Recognition of a bacterial Big-1 domain by an antibody Fv

The surface covered by the antibody combined an exposed patch of β-strands, bearing aliphatic and aromatic side chains, with neighbouring loops and a run of acidic residues. It belonged to a Big-1 domain-containing protein from Gammaproteobacteria. Nothing was measured in the laboratory: every structure was computed, and every effect was judged from the modelled interface.

The target sequence was: MLVFKVLNADGSPVKKAKVTVAVTNGGTATALTDRSGFVSSPITGGSHGKVIVNGTEAYEGSLVDLDEVILTA

The starting heavy and light chains were: VH: QVQLVQSGAEVVKPGASVKVSCKASGYTFTDYFIHWVRQAPGQGLEWIGSIIPKYGVPNYAQKFQGRATLTVDTSISTAYMELSRLRSDDTAVYYCTRRNGFEPEDEGVWGKGTTVTVSS VL: DIVMTQTPLSLSVTPGQPASISCKSSQSLLDNNGNNRLSWYLQKPGQSPQSLIYKASNRASGVPDRFSGSGSGTDFTLKISRVEAEDVGVYYCGQDLRKRLTFGSGTKVEIK

Here is the predicted structure of the unmutated complex.
């Protein structure tokens, strides 16, 4: 289970956003952020992938110990 | 005001376990990471692990993997750190700290520490 | 894990004089938003650590402006423009990238 925060550029949480985690050569899972910007993805396996927030790619790289994804303005 | 109140000092024998508590107040407990850090006498700060209380998902420093167990009870806003198979070099002050690097008033709050003494 | 190298290990300072502490990381501490995930802490004798600086250069609440942080990437500095008696203790740098928290070895600051 991969747990991380999704934040705006100003550090405020991105609430109730649709977050898709796509593991490189692996599975995909989608969940919603909570009121604090936390999301829990049931993705297992793989160490590299993409994070897509409300349909826009917000991150690509290592998923190992991923703590936060910050949206660009 | 954010507070982290830790349980009292412990004296334990080698081979036993200890469980330290950290009760949070003044904020929404489930919204922040809790880290556990220890400091042996005369030594620096050593990270043990972290937990996200909402999900109960811990992360451990490699040195403590398999010996440390981090848990939470969200109904009483309390985090726990249990260390098993204690040795004399586990004698230290154990701190809990709340971490979020994005808010000015959220620059890190530390508990006052729990002294654990491992003595035969 | 990211290794934090802190120098010097100790300082003996005449009151009113400046002090400077260096912290170097084995990897860049820049996050995706361009923030350096580097904090400075002070542990006064007999106390738990307290936050001084977060995100490399932002003073924590209540911290006097004689404390300043600078640096980016892998090289960071804490400066005390005029050391006062209340500033004695051990200073630590620490990083919090990727749900992990690692610290430098500490710098003991004493009054001469």
């Amino acid at each position: 289970m991969l747990v991380f925060k999704v934040l705006n550029a100003d550090g405020s949480p991105v609430k109730k956003a649709k977050v898709t985690v796509a593991v490189t050569n692996g599975g995909t899972a989608t969940a919603l952020t909570d009121r604090s910007g936390f999301v829990s993805s049931p993705i297992t396996g793989g160490s590299h992938g993409k994070v897509i927030v409300n349909g826009t790619e917000a991150y690509e790289g290592s998923l190992v110990d991923l703590d936060e994804v910050i949206l660009t303005a | 005001q954010v507070q982290l109140v830790q349980s009292g000092a412990e004296v334990v024998k080698p081979g036993a376990s200890v469980k330290v508590s950290c009760k949070a107040s003044g904020y929404t407990f489930t919204d922040y990471f809790i880290h556990w850090v220890r400091q042996a006498p005369g030594q620096g700060l050593e990270w043990i692990g972290s937990i996200i209380p909402k999900y109960g998902v811990p992360n451990y420093a490699q040195k403590f993997q398999g010996r440390a167990t981090l848990t939470v009870d969200t109904s009483i806003s309390t985090a726990y750190m249990e260390l098993s198979r204690l040795r004399s070099d586990d004698t230290a002050v154990y701190y809990c700290t709340r971490r979020n690097g994005f808010e000015p008033e959220d620059e890190g709050v530390w508990g006052k520490g729990t002294t654990v003494t491992v003595s035969s | 894990d990211i290794v934090m190298t802190q120098t010097p290990l100790s300082l003996s300072v005449t009151p009113g004089q400046p002090a400077s502490i260096s912290c170097k990381s084995s990897q860049s501490l820049l996050d995706n938003n361009g923030n350096n995930r580097l904090s400075w802490y002070l542990q006064k004798p007999g106390q738990s650590p307290q936050s001084l600086i977060y995100k490399a250069s932002n003073r924590a609440s209540g911290v006097p402006d004689r404390f300043s942080g600078s640096g980016s990437g892998t090289d960071f500095t804490l400066k005390i423009s005029r050391v006062e008696a209340e500033d004695v203790g051990v200073y630590y740098c620490g990083q919090d990238l990727r749900k992990r928290l690692t610290f430098g070895s500490g710098t003991k600051v004493e009054i001469k």

Residues are numbered sequentially along each chain, without a standard antibody scheme. In the starting model, heavy-chain Phe33, Ile52 and Tyr55 gathered around target Phe38, and heavy-chain Lys54 paired with target Asp34. Light-chain Arg98, Lys99 and Arg100, in CDR-L3, lay along the target loop containing Asp65 and Asp67. Each design was made from, and compared with, the best sequence up to that point, called the parent sequence.

Engineered into the starting sequence, heavy-chain Phe102→His in CDR-H3 was predicted to tighten binding greatly. The phenylalanine had rested against target Leu7, Gly11, Glu68 and Ile70, whereas the histidine concentrated on Glu68 and formed a hydrogen bond with it. Heavy-chain Arg99 also took over the salt bridges to target Asp67 and Glu68 from light-chain Arg37. A polar ring probably suited the carboxylate better than a purely hydrophobic one. His102 entered the parent sequence.

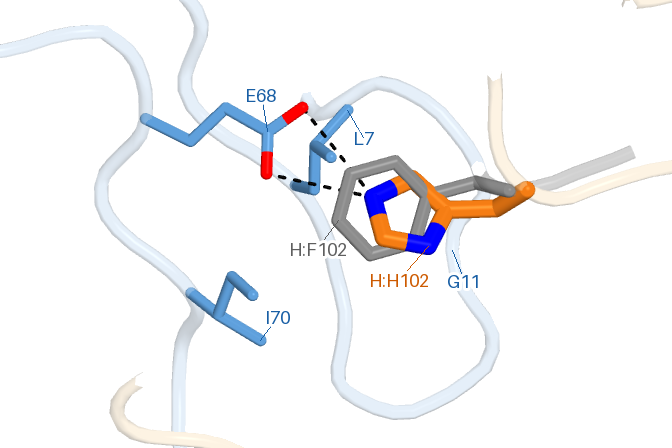
Heavy-chain Phe102→His beside target Leu7, Gly11, Glu68 and Ile70, with the old side chain gray, the new one orange and target residues blue. Dashes in these pictures mark polar contacts in a single prediction; a bond that most other predictions lack is treated as absent in the text.

For heavy-chain His102→Phe + light-chain Lys99→Arg, predicted affinity fell far below that of the parent sequence. The reversion removed the group that had hydrogen-bonded to target Glu68. It also came with the loss of a lysine that had bonded to the backbone of target Val3 and Leu66 while lying against Asp65 and Asp67. The complex could not be modelled reliably, and the pair was discarded.

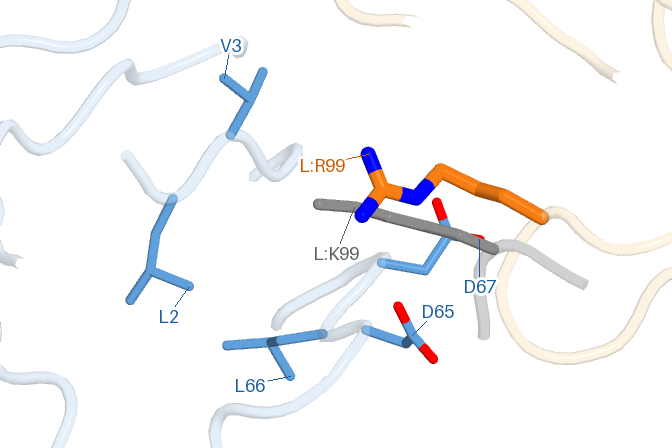
Light-chain Lys99→Arg with target Leu2, Val3, Asp65, Leu66 and Asp67.

Heavy-chain Thr30→Ile + light-chain Lys99→Ile was expected to weaken binding severely. Thr30, in CDR-H1, had only grazed target Phe38, but Lys99 had been closely engaged, and isoleucine had neither its charge nor its hydrogen-bonding tip. That made the light-chain change the likelier cause, although the effects were not separated and no dependable structure emerged.

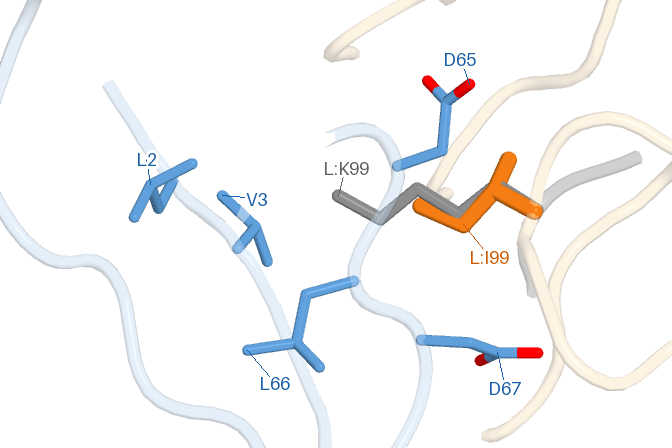
Light-chain Lys99→Ile with target Leu2, Val3, Asp65, Leu66 and Asp67.

Introduced together, heavy-chain Thr30→Tyr + His102→Lys loosened modelled binding greatly. Lysine might in principle have paired with target Glu68, but its long, flexible chain was no geometric copy of the histidine ring. Tyrosine meanwhile added bulk near target Phe38. With the placement of the antibody uncertain, neither substitution could be singled out.

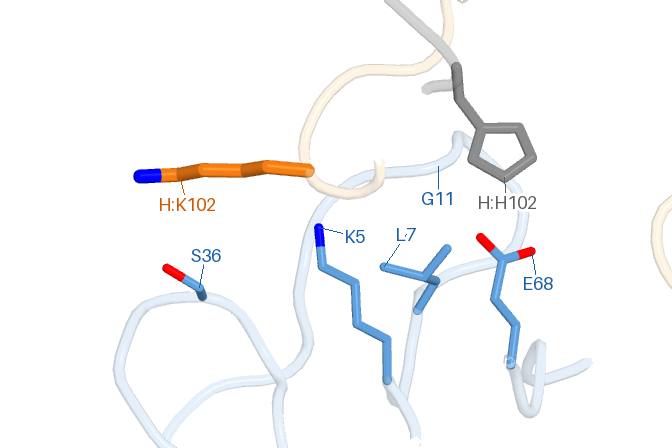
Heavy-chain His102→Lys, laid onto the earlier design's pose, with target Lys5, Leu7, Gly11, Ser36 and Glu68.

With light-chain Lys99→Arg alone, computed affinity showed a steep decline. The arginine made only a backbone hydrogen bond to target Asp67, giving up the lysine's bonds to Val3, Asp65 and Leu66. New contacts from heavy-chain Asn59 to target Asp65 and from light-chain Arg37 to target Asp67 did not compensate. Since the charge was conserved, the site appeared to select for shape, accepting a compact ammonium group more readily than a broad guanidinium.

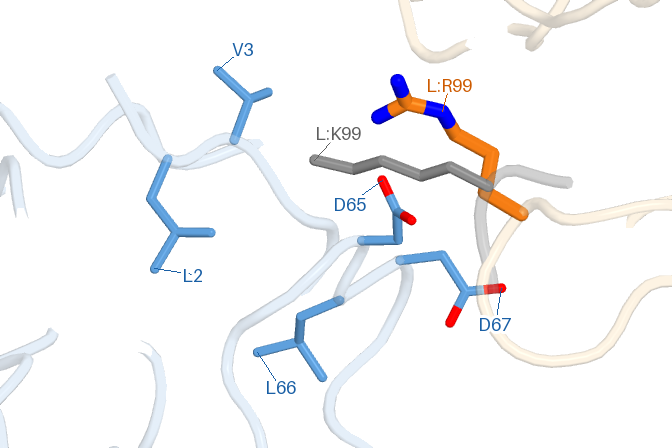
Light-chain Lys99→Arg with target Leu2, Val3, Asp65, Leu66 and Asp67.

Heavy-chain Asp31→Pro + light-chain Arg98→His was expected to bind far more weakly. Asp31 had hydrogen-bonded to target Ser36 and, through its backbone, to Lys5. Arg98 had reached target Tyr59 and the backbone of Ser62 and Val64. Proline constrains the main chain, and histidine lacks the reach of arginine, so either could have contributed. The model yielded no trustworthy arrangement to distinguish them.

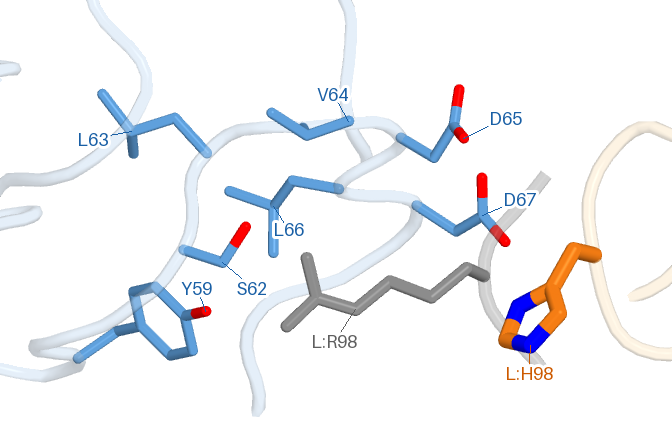
Light-chain Arg98→His with target Tyr59 and the stretch from Ser62 to Asp67.

Placed in CDR-H2 of the parent sequence, heavy-chain Tyr55→Lys was predicted to loosen binding sharply. The tyrosine had covered target Val3, Phe38 and Ser40 on the strand surface. Although the new complex was too uncertain to inspect, a charged, flexible side chain was presumably a poor replacement for a flat ring on this largely nonpolar patch.

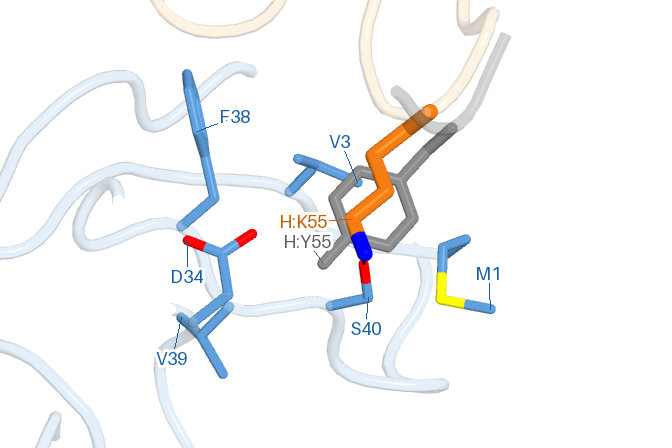
Heavy-chain Tyr55→Lys with target Met1, Val3, Asp34, Phe38, Val39 and Ser40.

For heavy-chain Ile34→Leu + light-chain Asp31→Asn, predicted affinity improved. Heavy-chain position 34 had no persistent contact with the target in either form. Light-chain Asp31, in CDR-L1, had held a negative charge near target Glu68, and the neutral asparagine only brushed Glu68 and Ile70. Relief of repulsion was the plausible explanation, though an indirect effect of the leucine could not be excluded. Both substitutions were carried forward.

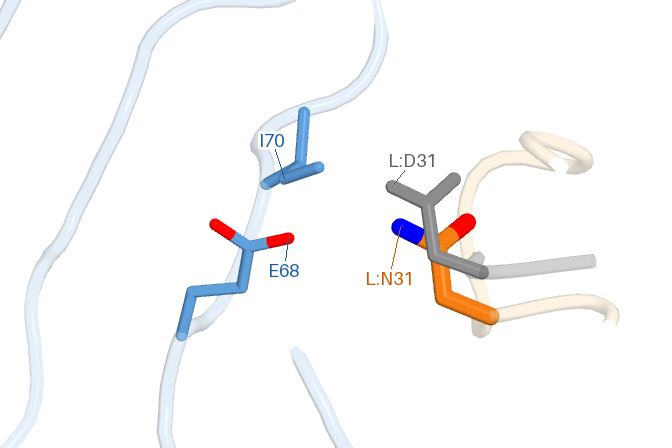
Light-chain Asp31→Asn with target Glu68 and Ile70.

Heavy-chain Glu103→Asp + light-chain Arg37→Pro was expected to leave binding about as it was. Glu103 had skimmed target Asp10 and Gly11, and aspartate kept the same charge in light contact with Asp10. Proline lost the marginal contact of Arg37 with target Glu68, while light-chain Arg98 gained a backbone hydrogen bond and Lys99 lost one. Neither replaced side chain seemed to have been contributing much, and the parent sequence stood.

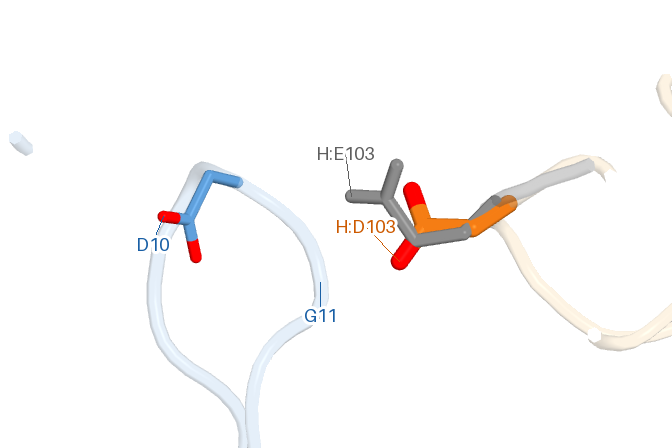
Heavy-chain Glu103→Asp with target Asp10 and Gly11.

Built into the parent sequence, light-chain Lys99→Trp weakened computed binding drastically, and no reliable complex was obtained. The bulky, neutral indole was unlikely to reproduce the lysine's bonds to the backbone of target Val3 and Leu66. As with arginine and isoleucine, the result suggested a need for a slender chain ending in an amine.

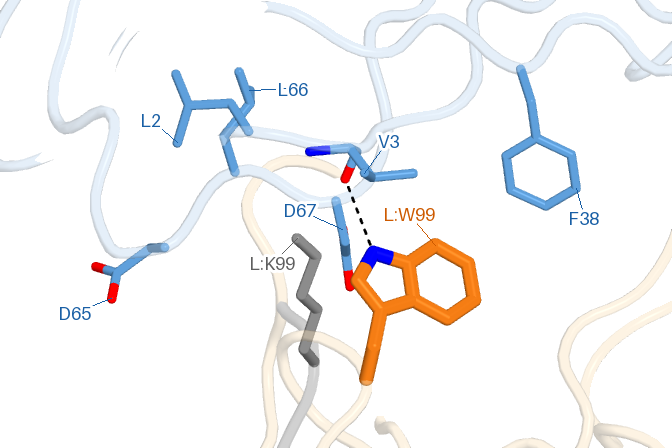
Light-chain Lys99→Trp with target Leu2, Val3, Phe38, Asp65, Leu66 and Asp67.

With heavy-chain Asp31→Glu + light-chain Asn31→His, modelled affinity dropped far below that of the parent sequence. The glutamate kept the hydrogen bonds to target Lys5 and Ser36 but lost a salt bridge that the aspartate had made with Arg35 in the parent model. The histidine pressed more closely against target Glu68 and Ile70 without forming a hydrogen bond. Both larger side chains may have fitted less well, but these modest contact changes did not fully explain so large a decline.

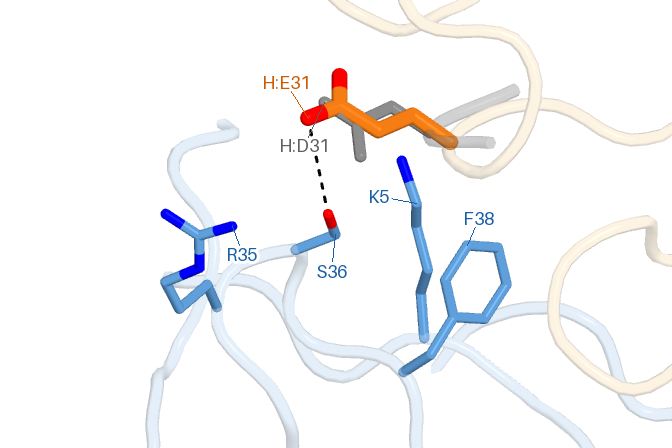
Heavy-chain Asp31→Glu with target Lys5, Arg35, Ser36 and Phe38.

Heavy-chain Asn59→Arg + Glu103→Leu was expected to improve binding greatly. Asn59, in CDR-H2, had scarcely reached target Asp65, whereas arginine formed a salt bridge with it. Leucine removed a negative charge near target Asp10 and settled against Gly11 and Ser12. Elsewhere, light-chain Asn31 gained a hydrogen bond to target Glu68 and light-chain Arg98 engaged its loop more fully, although heavy-chain Asp31 and light-chain Lys99 each gave up a hydrogen bond. Both substitutions plausibly suited the acidic surface, and they entered the parent sequence with their separate shares unresolved.

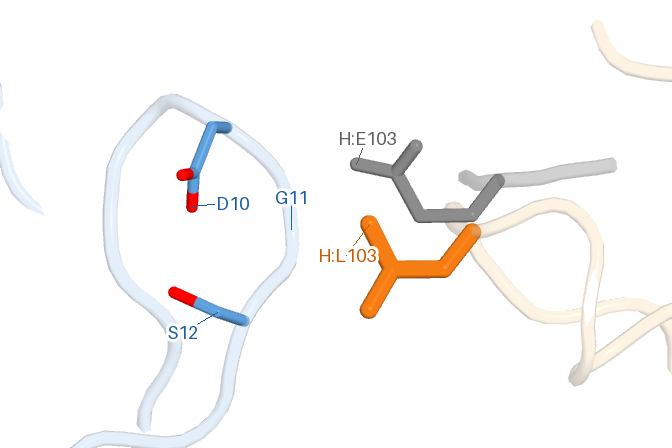
Heavy-chain Glu103→Leu with target Asp10, Gly11 and Ser12.

Engineered into this parent sequence, light-chain Leu97→Lys was predicted to preserve binding with little change. Both side chains made only glancing contact with target Asp67, and no salt bridge appeared. A positive charge near an acidic residue apparently offered little without the geometry to pair with it, and the leucine was retained.

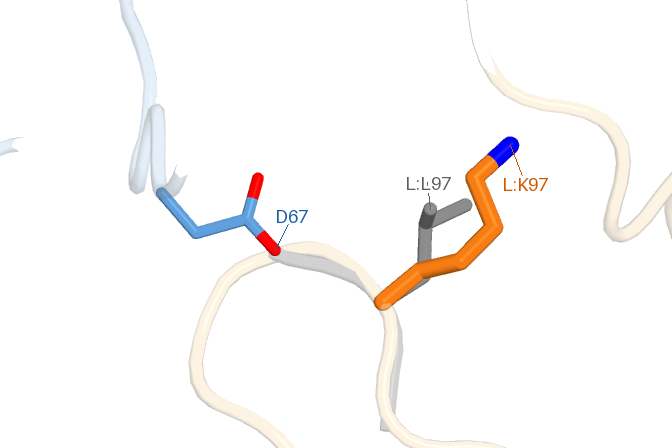
Light-chain Leu97→Lys with target Asp67.

For heavy-chain Phe33→Lys + Ile52→Tyr, computed affinity declined. Lys33 formed a salt bridge with target Asp67 but abandoned the phenylalanine's contact with Phe38. Tyr52 stayed against target Val3 and Phe38, as isoleucine had, and added a hydrogen bond to Asp67. However, heavy-chain Arg99 lost its salt bridge to Asp67, and light-chain Asn31 its bond to target Glu68. Despite small gains elsewhere, the new polar contacts seemed largely to displace existing ones.

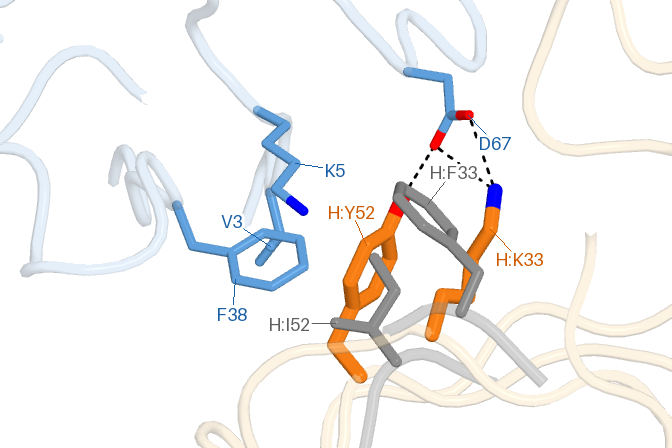
Heavy-chain Ile52→Tyr and Phe33→Lys with target Val3, Lys5, Phe38 and Asp67.

Heavy-chain Ile52→Tyr alone was expected to weaken binding severely, leaving the position of the antibody unresolved. Isoleucine had fitted against target Val3 and Phe38, and the larger ring may have been crowded there while heavy-chain Phe33 remained. The milder loss in the preceding design suggested that Lys33 had partly accommodated the tyrosine.

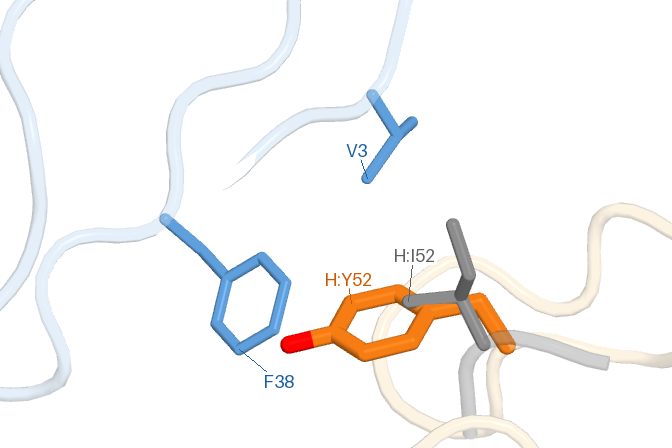
Heavy-chain Ile52→Tyr with target Val3 and Phe38.

Introduced into CDR-H3, heavy-chain Asn100→Gln left predicted binding essentially unchanged. Neither amide made lasting contact with the target, which probably explained why the extra methylene group mattered so little. The substitution was not adopted.

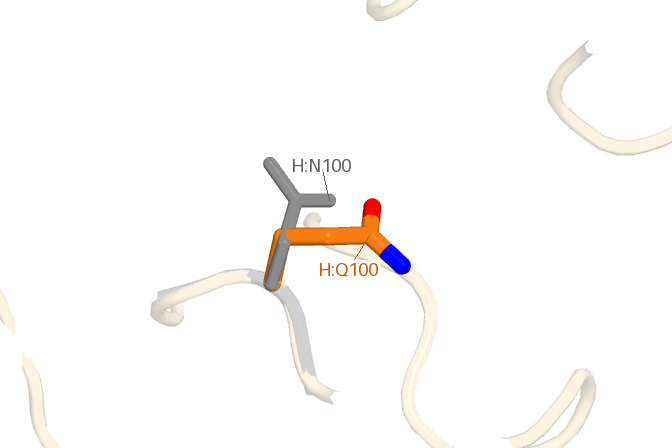
Heavy-chain Asn100→Gln, with no target residue near enough to be drawn.

The best design overall carried heavy-chain Ile34→Leu + Asn59→Arg + Phe102→His + Glu103→Leu and light-chain Asp31→Asn. Its interface was modelled with confidence, and it was predicted to bind far better than the starting antibody.

Its sequence was: VH: QVQLVQSGAEVVKPGASVKVSCKASGYTFTDYFLHWVRQAPGQGLEWIGSIIPKYGVPRYAQKFQGRATLTVDTSISTAYMELSRLRSDDTAVYYCTRRNGHLPEDEGVWGKGTTVTVSS VL: DIVMTQTPLSLSVTPGQPASISCKSSQSLLNNNGNNRLSWYLQKPGQSPQSLIYKASNRASGVPDRFSGSGSGTDFTLKISRVEAEDVGVYYCGQDLRKRLTFGSGTKVEIK

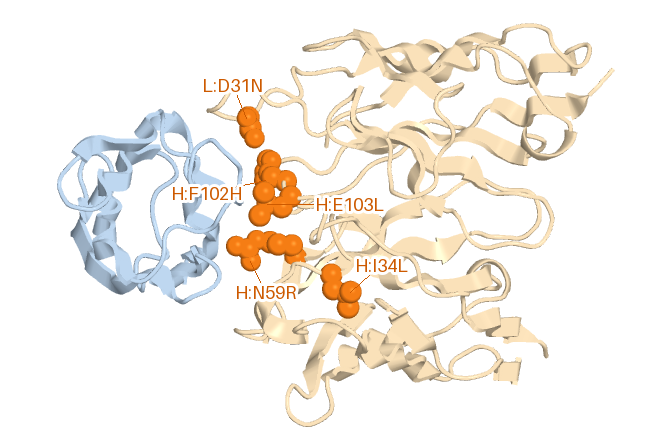
The whole final complex, with the target pale blue, the antibody pale orange and side chains differing from the start shown as orange spheres.

Taken together, the predictions favored well-placed cations and hydrogen-bond donors along the acidic stretch of the target. Light-chain position 99 called for lysine, bonding to the backbone of target Val3 and Leu66, and did not tolerate even arginine. Light-chain Arg98 spanned target Tyr59 and the adjoining loop, while heavy-chain Arg59 and light-chain Arg100 paired with target Asp65, and heavy-chain Arg99 with target Asp67. Target Glu68 was best served by histidine at heavy-chain position 102, with a neutral amide at light-chain position 31.

On the strand surface around target Val3 and Phe38, the predictions favored the existing hydrophobic fit of heavy-chain Phe33, Ile52 and Tyr55, flanked by Asp31 and Lys54. The best design also placed a nonpolar heavy-chain Leu103 against target Gly11 and Ser12. The features to avoid appeared to be negative charge facing target Asp10 or Glu68, lysine in place of the aromatic cover on target Phe38, and added bulk at heavy-chain position 52 or light-chain position 99.